Side-chain changes in an antibody Fv designed against a Sulfurisphaera DUF4097 protein

The target is a DUF4097 domain-containing protein from Sulfurisphaera, possibly a single domain of it. The site lies mainly in its C-terminal portion, where strands and loops present acidic, polar and hydrophobic side chains. All structures and binding effects described here are computed, not measured.

Target sequence: MSIYLNDINGNVMLINTNTSVIKLNSVNGNIKAEDFYFFHGLIKTLNGNIELKNAIGNYLKASTTNGNIFMIVNKYFNLTYYLNTRNGDIEITALPSIRIVTYSGVTHPPPVIHVNTTNGNVDVNTI

Starting Fv: VH: QVQLVQSGAEVKKPGSSVKVSCKASGYDFAGRNTHWVRQAPGQGLEWMGWIRADYDLTQYNEKFKGRVTITADKSTSTAYMELSSLRSEDTAVYYCARINSKGFYWGQGTTVTVSS VL: DIQMTQSPSSLSASVGDRVTITCKASQNVDKFLAWYQQKPGKAPKSLISSASNLQSGVPSRFSGSGSGTDFTLTISSLQPEDFATYFCQQLRYVPYTFGQGTKVEIK

Folding the sequences together gives this model.
């Protein structure tokens, strides 16, 4: 079962879902995904922000170019979070039990979440 | 220019509460975390917690959980820190700060003195 | 909690000296380390972010290096205005934690 949502200027929102494949795309819109379960996910925008809350799954890649990425992680799930920005800031207010990686070249086996932006900030928090 | 301006010094009795304000300007206050840090006389710095106003999220250092409340008002770009059940050990300078990998901006500090 | 241990706790130096302060983290903090200068009665002043990024308006005689657990702040030629206390801080995990400070005094 798969969810495919595409937009150019409109916001994309996914809340309270359980699927095997997720693909969310925009160009200028923000993307919000909250309380969602997946096996494989791709989330992409160009000029919008990405907000991920309580993502649970095997593999997710979320990227924007000119937007910020904000995450609230589930402190009870063992996921590895890869954070990257070229020209922005990374702020980590997560507990030490959360595995966070900020460099390339070393990979952990799934479950993993990769978030990337070029000209935006990446914030990762635990509730 | 990024600025964090705090409320004035306070003298408090043990058992009371104090509420310190921190007005931000020159940046997107609601979209950034605001942190609170204190420094007792002659001591090091101690992180107390943070708030993110646009998401209404807070997190506290466990040491202060139950006594500290951090709030924010987006319309005035102002963060607040309230510490209750004050003791003499809470005598310190309290700072608000915006702390990230690109810039660190501190308020001027608020001296809170707890004495009988 | 991640412990931050600075060395030395104090030092005496003369104007023009090269001063080196180290900071050790009890676990890997990547490059999420900051250095601050604090003078008596004043708020901390940010010097270095991300282990090595010099903040705007900070003289080029200040430099930072390191990653992971071992970090160094260097003042290449000490000036009269540099006599202060210096702190490191890790910013990788909450609770954010600070080193105990290094006091740099006039010899």
């Amino acid at each position: 079962m798969s969810i495919y949502l595409n937009d150019i200027n409109g916001n994309v929102m996914l809340i309270n879902t359980n699927t095997s494949v997720i693909k969310l795309n925009s160009v200028n819109g923000n993307i919000k995904a909250e309380d969602f379960y997946f096996f494989h996910g791709l989330i992409k925008t160009l000029n919008g922000n990405i907000e991920l809350k309580n993502a649970i799954g095997n593999y997710l890649k979320a990227s924007t170019t000119n937007g910020n990425i904000f995450m609230i992680v589930n402190k009870y799930f063992n996921l590895t979070y890869y954070l990257n920005t070229r020209n922005g800031d990374i702020e980590i207010t997560a507990l030490p039990s959360i595995r966070i990686v900020t460099y390339s070249g070393v990979t952990h086996p799934p479950p993993v979440i990769h978030v990337n932006t070029t000209n935006g900030n990446v914030d990762v928090n635990t509730i | 220019q990024v600025q964090l301006v705090q409320s004035g010094a306070e003298v408090k009795k043990p058992g009371s509460s104090v509420k310190v304000s921190c007005k931000a300007s020159g940046y997107d206050f609601a979209g950034r975390n605001t942190h609170w840090v204190r420094q007792a006389p002659g001591q090091g710095l101690e992180w107390m917690g943070w708030i993110r106003a646009d998401y209404d999220l807070t997190q506290y250092n466990e040491k202060f959980k139950g006594r500290v409340t951090i709030t924010a008002d987006k319309s005035t770009s102002t963060a607040y820190m309230e510490l209750s059940s004050l003791r003499s050990e809470d005598t310190a300078v309290y700072y608000c700060a915006r702390i990230n990998s690109k810039g660190f901006y501190w308020g001027q500090g608020t001296t809170v003195t707890v004495s009988s | 909690d991640i412990q931050m241990t600075q060395s030395p706790s104090s030092l005496s130096a003369s104007v023009g000296d090269r001063v080196t302060i180290t900071c050790k983290a009890s676990q890997n903090v990547d490059k999420f380390l900051a250095w601050y200068q604090q003078k008596p009665g004043k708020a901390p002043k940010s010097l270095i972010s991300s282990a090595s990024n010099l903040q705007s308006g900070v003289p080029s005689r200040f430099s930072g290096s390191g990653s992971g657990t071992d970090f160094t702040l260097t003042i290449s030629s000490l000036q009269p205005e540099d006599f202060a206390t210096y702190f490191c801080q890790q910013l990788r995990y909450v609770p954010y934690t600070f080193g105990q400070g290094t006091k740099v005094e006039i010899k």

Numbering is sequential along each chain. Binder residues are marked VH or VL, and each trial is compared with the parent sequence, the best design up to that point.

Trial 1. Valine goes in place of VH Ile99, a CDR-H3 residue that only grazes target Glu91. Predicted affinity is essentially unchanged, and the parent sequence stays. Valine is just as marginal a contact, so the missing carbon probably contributes little.

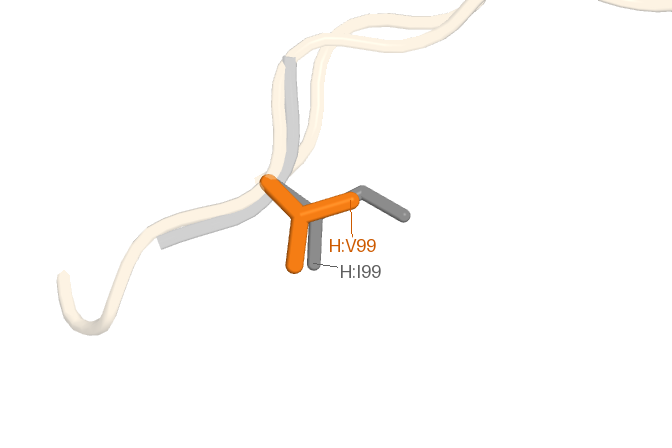
Valine (orange) in place of VH Ile99 (gray), with no target residue (blue in close-ups) near enough to be drawn. Each close-up shows one of several predicted models, with close polar atoms joined by dashes; some don't hold up in repeat predictions, and the text doesn't count them.

Trial 2. Arginine is put in place of VL Tyr93, which rests against target Leu95 and Pro96 and hydrogen-bonds to the Ile98 backbone. The result is a large predicted loss, and the change is dropped. No reliable complex emerges, so new contacts cannot be assigned. A flexible, charged chain is plausibly a poor substitute for a ring against this nonpolar loop.

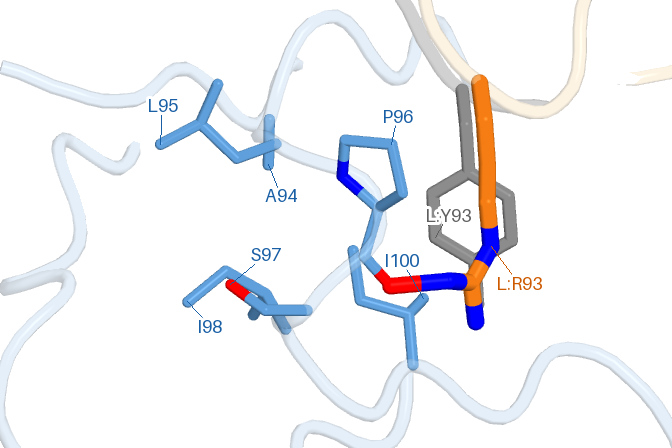
Arginine in place of VL Tyr93, beside target Leu95, Pro96 and Ile98.

Trial 3. The change is glutamate in place of VH Tyr55, a CDR-H2 residue lying against target Glu51 and Phe70. Computed binding goes down, so tyrosine remains. Glutamate still touches Phe70 and forms a salt bridge with target Lys53, but it sits close to the like charge of Glu51. That repulsion may outweigh the new ion pair, and VL Tyr93 also loses its hydrogen bond.

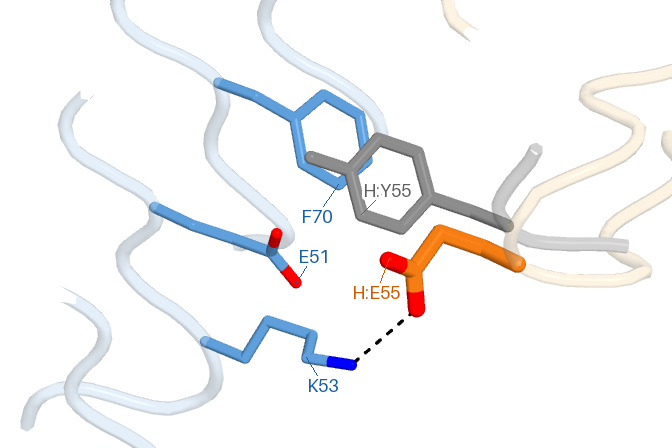
Glutamate in place of VH Tyr55, with target Glu51, Lys53 and Phe70.

Trial 4. Phenylalanine is tried in place of VH Lys102, which touches target Asp89 and hydrogen-bonds to it through the backbone. The prediction is about level, and the parent sequence is kept. The ring finds no stable partner, while VH Ser101 now bonds to Asp89 through the backbone and VH Arg32 reaches target Asn121. These shifts may offset the lost contacts.

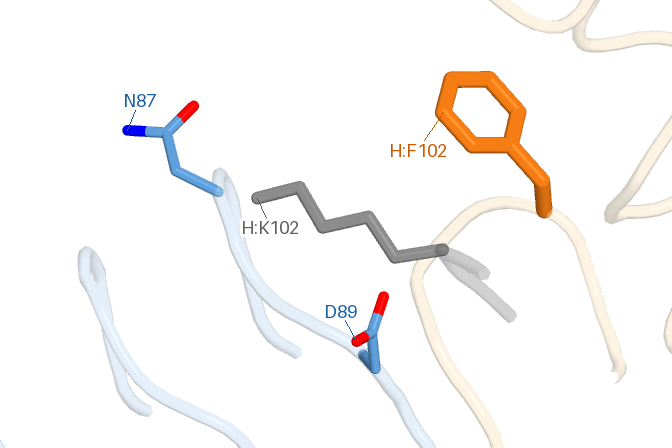
Phenylalanine in place of VH Lys102, near target Asn87 and Asp89.

Trial 5. This trial combines lysine in place of VH Arg32, phenylalanine in place of VH Leu57 and tyrosine in place of VL Phe32. In the parent sequence, the arginine pairs with target Asp89, the leucine meets Phe70 and Ile72, and the phenylalanine covers Ile90, Ile92 and Thr102. The variant comes out far behind in the prediction and is discarded. Its placement on the target is uncertain, and no single change can be blamed.

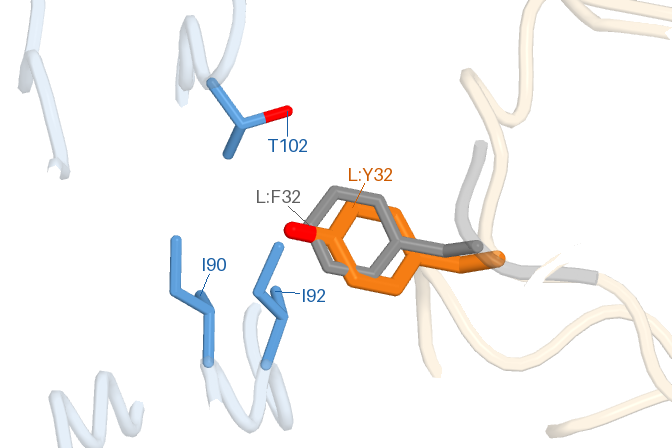
Tyrosine in place of VL Phe32, with target Ile90, Ile92 and Thr102.

Trial 6. Alanine goes in place of VH Tyr55, arginine in place of VH Ile99 and asparagine in place of VL Asp30. The original residues respectively lie against target Glu51 and Phe70, brush Glu91 and hydrogen-bond to Thr102. Predicted affinity is much lower, and none of the changes is kept. The model settles on no dependable arrangement. Removing the ring or crowding CDR-H3 could contribute, but the effects are not separable.

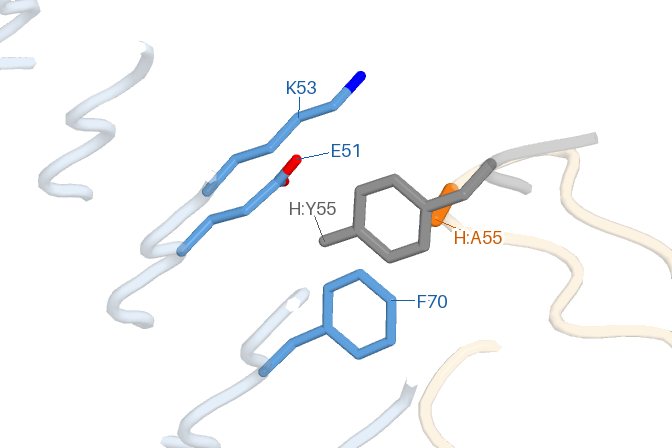
Alanine in place of VH Tyr55, with target Glu51, Lys53 and Phe70.

Trial 7. Leucine is put in place of VL Arg92, a CDR-L3 residue that hydrogen-bonds to the backbone of target Ile100. This variant outperforms in silico and becomes the parent sequence. Leucine nestles against target Ile92 and Ile100, and its main chain bonds to that of Ala94. Elsewhere, VH Arg98 gains a salt bridge with target Asp89. The likely reason for the gain is that a branched, nonpolar side chain suits the isoleucine patch better than a charged one.

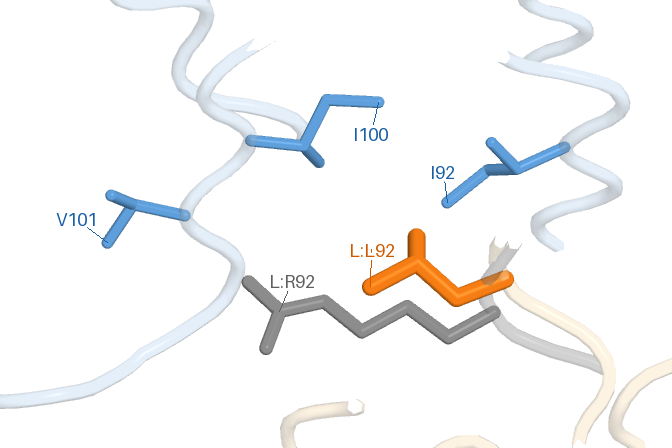
Leucine in place of VL Arg92, with target Ile92, Ile100 and Val101.

Trial 8. The change is tryptophan in place of VH Ser101, which now hydrogen-bonds to the backbone of target Ile90. A predicted loss follows, and serine stays. Tryptophan leans on target Asp89 and Ile90 without making that bond. Added bulk apparently does not replace a small polar group at the strand's backbone.

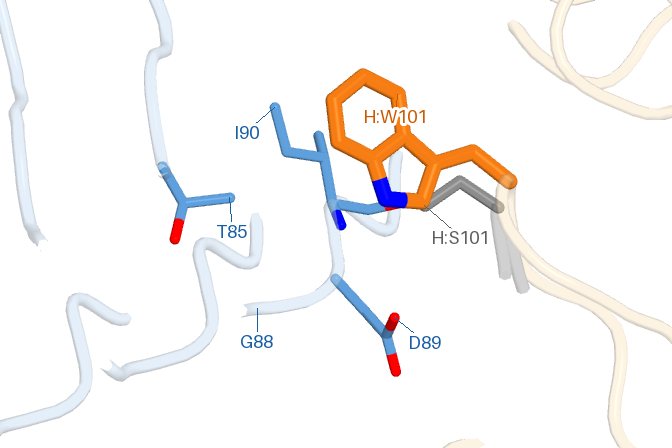
Tryptophan in place of VH Ser101, with target Gly88, Asp89 and Ile90.

Trial 9. Arginine is tried in place of VH Gly31, a CDR-H1 residue with no consistent target contact. The variant underperforms in silico and is set aside. Arginine makes only glancing contact with target Asp123, and VH Trp50 loses touch with target Ile127. The contacts offer little explanation, though the loop may favor glycine's flexibility.

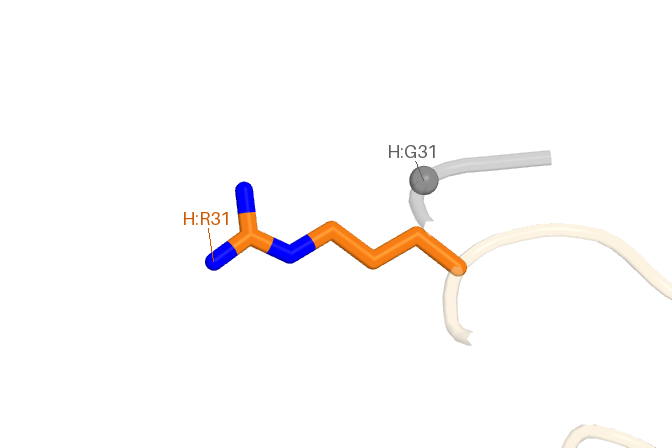
Arginine in place of VH Gly31, with no target residue near enough to be drawn.

Trial 10. Tyrosine goes in place of VH Asn33, lysine in place of VH Arg52 and arginine in place of VH Ser101. The asparagine hydrogen-bonds to target Glu91, Arg52 touches Phe70 and pairs with Asp123, and the serine bonds to the Ile90 backbone. Computed binding goes down sharply, leaving the parent sequence as it is. Lysine preserves the contacts of Arg52, and tyrosine spreads over target Glu91, Thr93 and Asp123 while bonding to Asn125. However, the hydrogen bonds to Glu91 and Ile90 disappear, as does the main-chain bond from VL Leu92. Larger residues may disturb a close polar fit, though their individual effects are unknown.

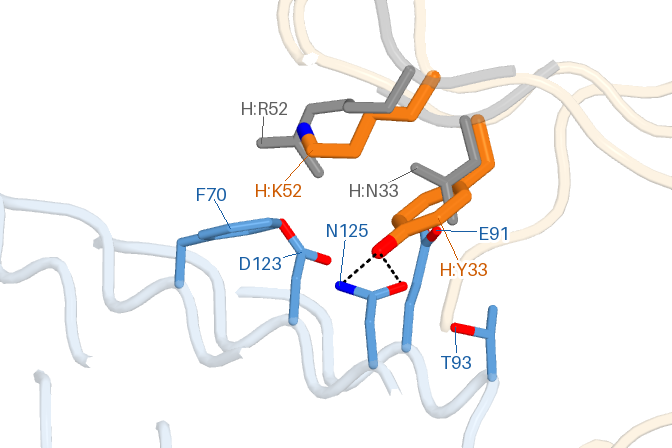
Tyrosine in place of VH Asn33 and lysine in place of VH Arg52, with target Phe70, Glu91, Asp123 and Asn125.

Trial 11. Valine is put in place of VH Leu57, which in the current parent sequence touches target Ile127. Predicted affinity is lower, so leucine is retained. Valine contacts both Phe70 and Ile127, but VH Trp50 loses Ile127 and VH Arg98 loses its salt bridge with target Asp89. The shorter side chain may shift how VH sits.

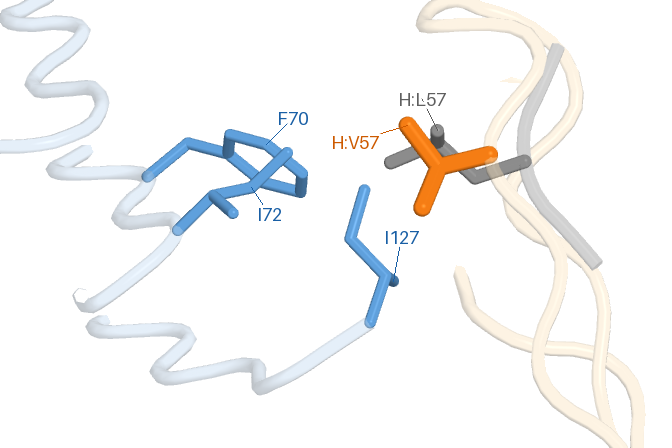
Valine in place of VH Leu57, with target Phe70, Ile72 and Ile127.

Trial 12. The changes are histidine in place of VH Arg32, glycine in place of VH Asn100 and histidine in place of VL Tyr93. The arginine pairs with target Asp89 and bonds to Asn121, the asparagine touches Asp89, and the tyrosine lies along Ala94 to Pro96 and bonds to the Ile98 backbone. The prediction shows no clear difference, and the parent sequence stands. VH His32 keeps the Asn121 bond without the salt bridge, and glycine barely reaches the target. VL His93 stays against target Leu95 and Pro96 and bonds to the Leu95 backbone. A ring may therefore be what this position needs, although opposing effects could cancel here.

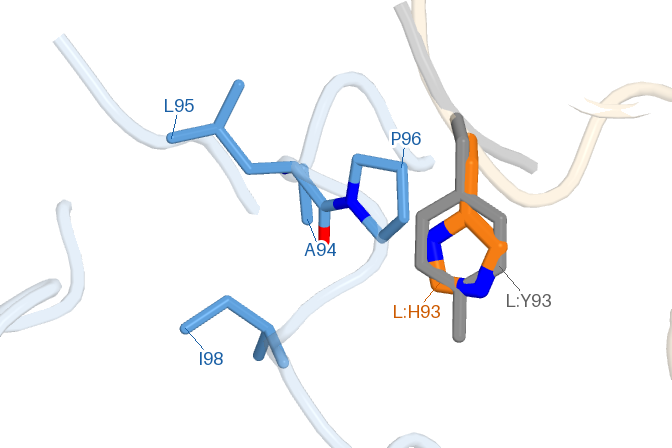
Histidine in place of VL Tyr93, with target Ala94, Leu95, Pro96 and Ile98.

Trial 13. Valine goes in place of VH Ile99, glycine in place of VH Asn100 and methionine in place of VL Phe32. The isoleucine skims target Glu91, the asparagine meets Asp89, and the phenylalanine covers Ile90, Ile92 and Thr102. The combination comes out ahead in the prediction, and all three changes enter the parent sequence. Valine and glycine make only faint contact, methionine rests on target Ile92, and VL Lys31 now reaches target Tyr103. Valine alone was neutral earlier, which hints that glycine or methionine lets the loops settle better, but neither is tested alone.

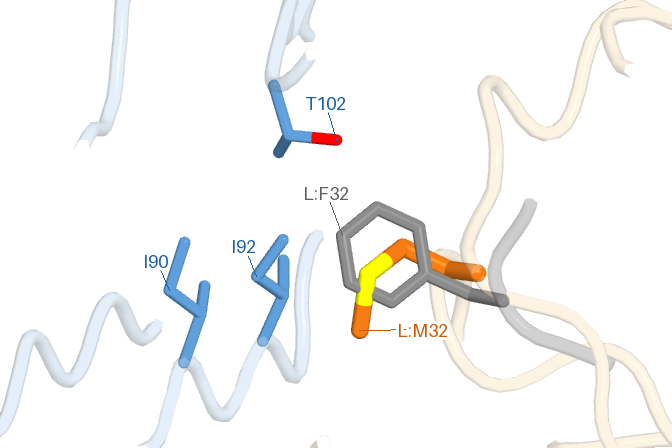
Methionine in place of VL Phe32, with target Ile90, Ile92 and Thr102.

Trial 14. This trial has lysine in place of VH Tyr55, glycine in place of VL Ala51 and isoleucine in place of VL Leu91. The tyrosine hydrogen-bonds to target Glu51 and lies against it and Phe70, the alanine has no regular contact, and the leucine just reaches target Ile92. There is a predicted gain, and all three changes are carried forward. Lysine forms a salt bridge with Glu51 while keeping Phe70, and VH Ser101 adds a main-chain bond to target Ile90. The VL positions remain peripheral. Charge pairing is a plausible cause, consistent with the loss for glutamate here, but lysine's share is not isolated.

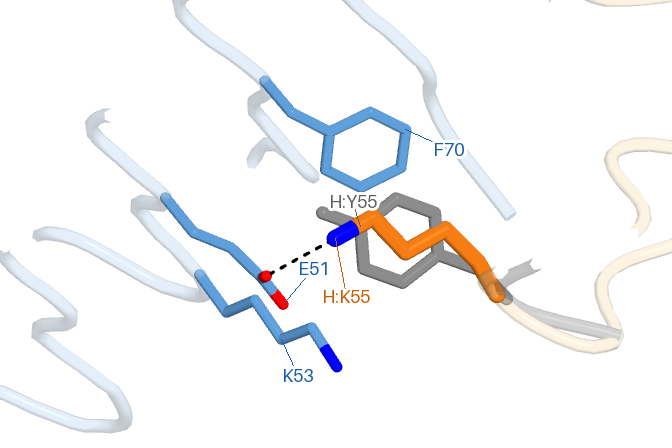
Lysine in place of VH Tyr55, with target Glu51, Lys53 and Phe70.

Trial 15. Tryptophan is tried in place of VH Arg52, which touches target Phe70 and forms a salt bridge with Asp123. Computed binding goes down, and arginine is kept. Tryptophan contacts both residues but cannot pair with the aspartate's charge, which probably accounts for the loss.

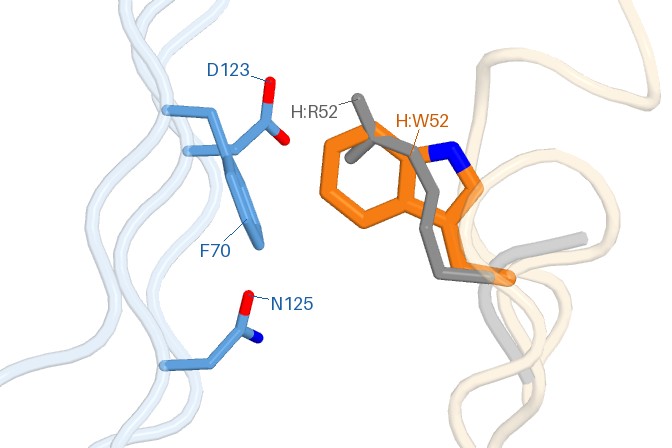
Tryptophan in place of VH Arg52, with target Phe70, Asp123 and Asn125.

Trial 16. Isoleucine is put in place of VL Val94, which touches target Thr93 and shares a main-chain hydrogen bond with Ala94. Predicted affinity hardly moves, and valine stays. Isoleucine keeps both interactions and also reaches target Leu95. The backbone bond may matter more than the extra carbon.

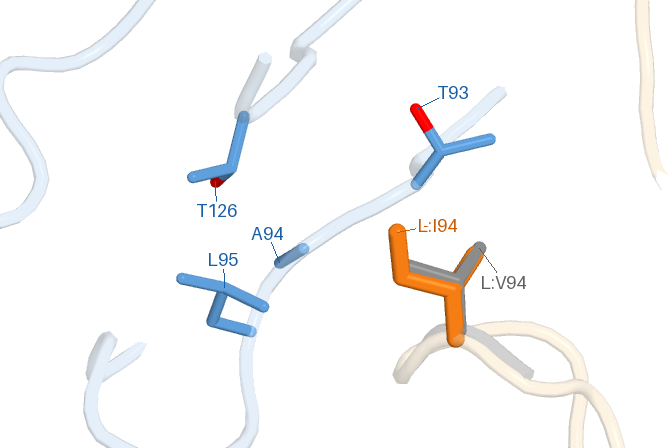
Isoleucine in place of VL Val94, with target Thr93, Ala94 and Leu95.

The best design comes from trial 14. It carries VH Lys55, Val99 and Gly100 with VL Met32, Gly51, Ile91 and Leu92. It comes out far ahead of the starting Fv in the prediction, with a confidently modelled interface.

Final Fv: VH: QVQLVQSGAEVKKPGSSVKVSCKASGYDFAGRNTHWVRQAPGQGLEWMGWIRADKDLTQYNEKFKGRVTITADKSTSTAYMELSSLRSEDTAVYYCARVGSKGFYWGQGTTVTVSS VL: DIQMTQSPSSLSASVGDRVTITCKASQNVDKMLAWYQQKPGKAPKSLISSGSNLQSGVPSRFSGSGSGTDFTLTISSLQPEDFATYFCQQILYVPYTFGQGTKVEIK

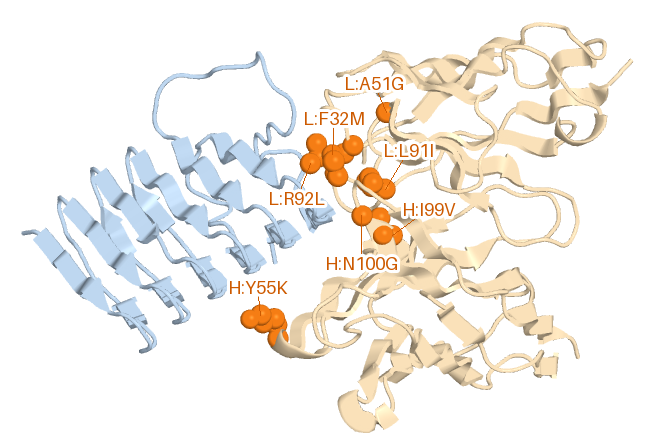
The final complex, with the target pale blue, the binder pale orange and side chains that differ from the start as orange spheres.

The predictions favor positive VH side chains facing the target's acids: Arg52 at Asp123, Lys55 at Glu51 and, less decisively, Arg32 at Asp89 and Glu91. VH Trp50 and Leu57 supply nonpolar contact around target Ile127 and Phe70, while the small, polar VH Ser101 bonds to the Ile90 backbone. On VL, they favor leucine at position 92 against target Ile92 and Ile100, with Met32 alongside, and a ring at position 93 against Leu95 and Pro96. Hydrogen bonds from CDR-L3 to the target backbone at Ile92, Ala94 and Ile98 complete this surface. The predictions disfavor an acid at VH 55, loss of the charge at VH 52, bulk at VH 101, valine at VH 57, and arginine at VH 31, VL 92 or VL 93.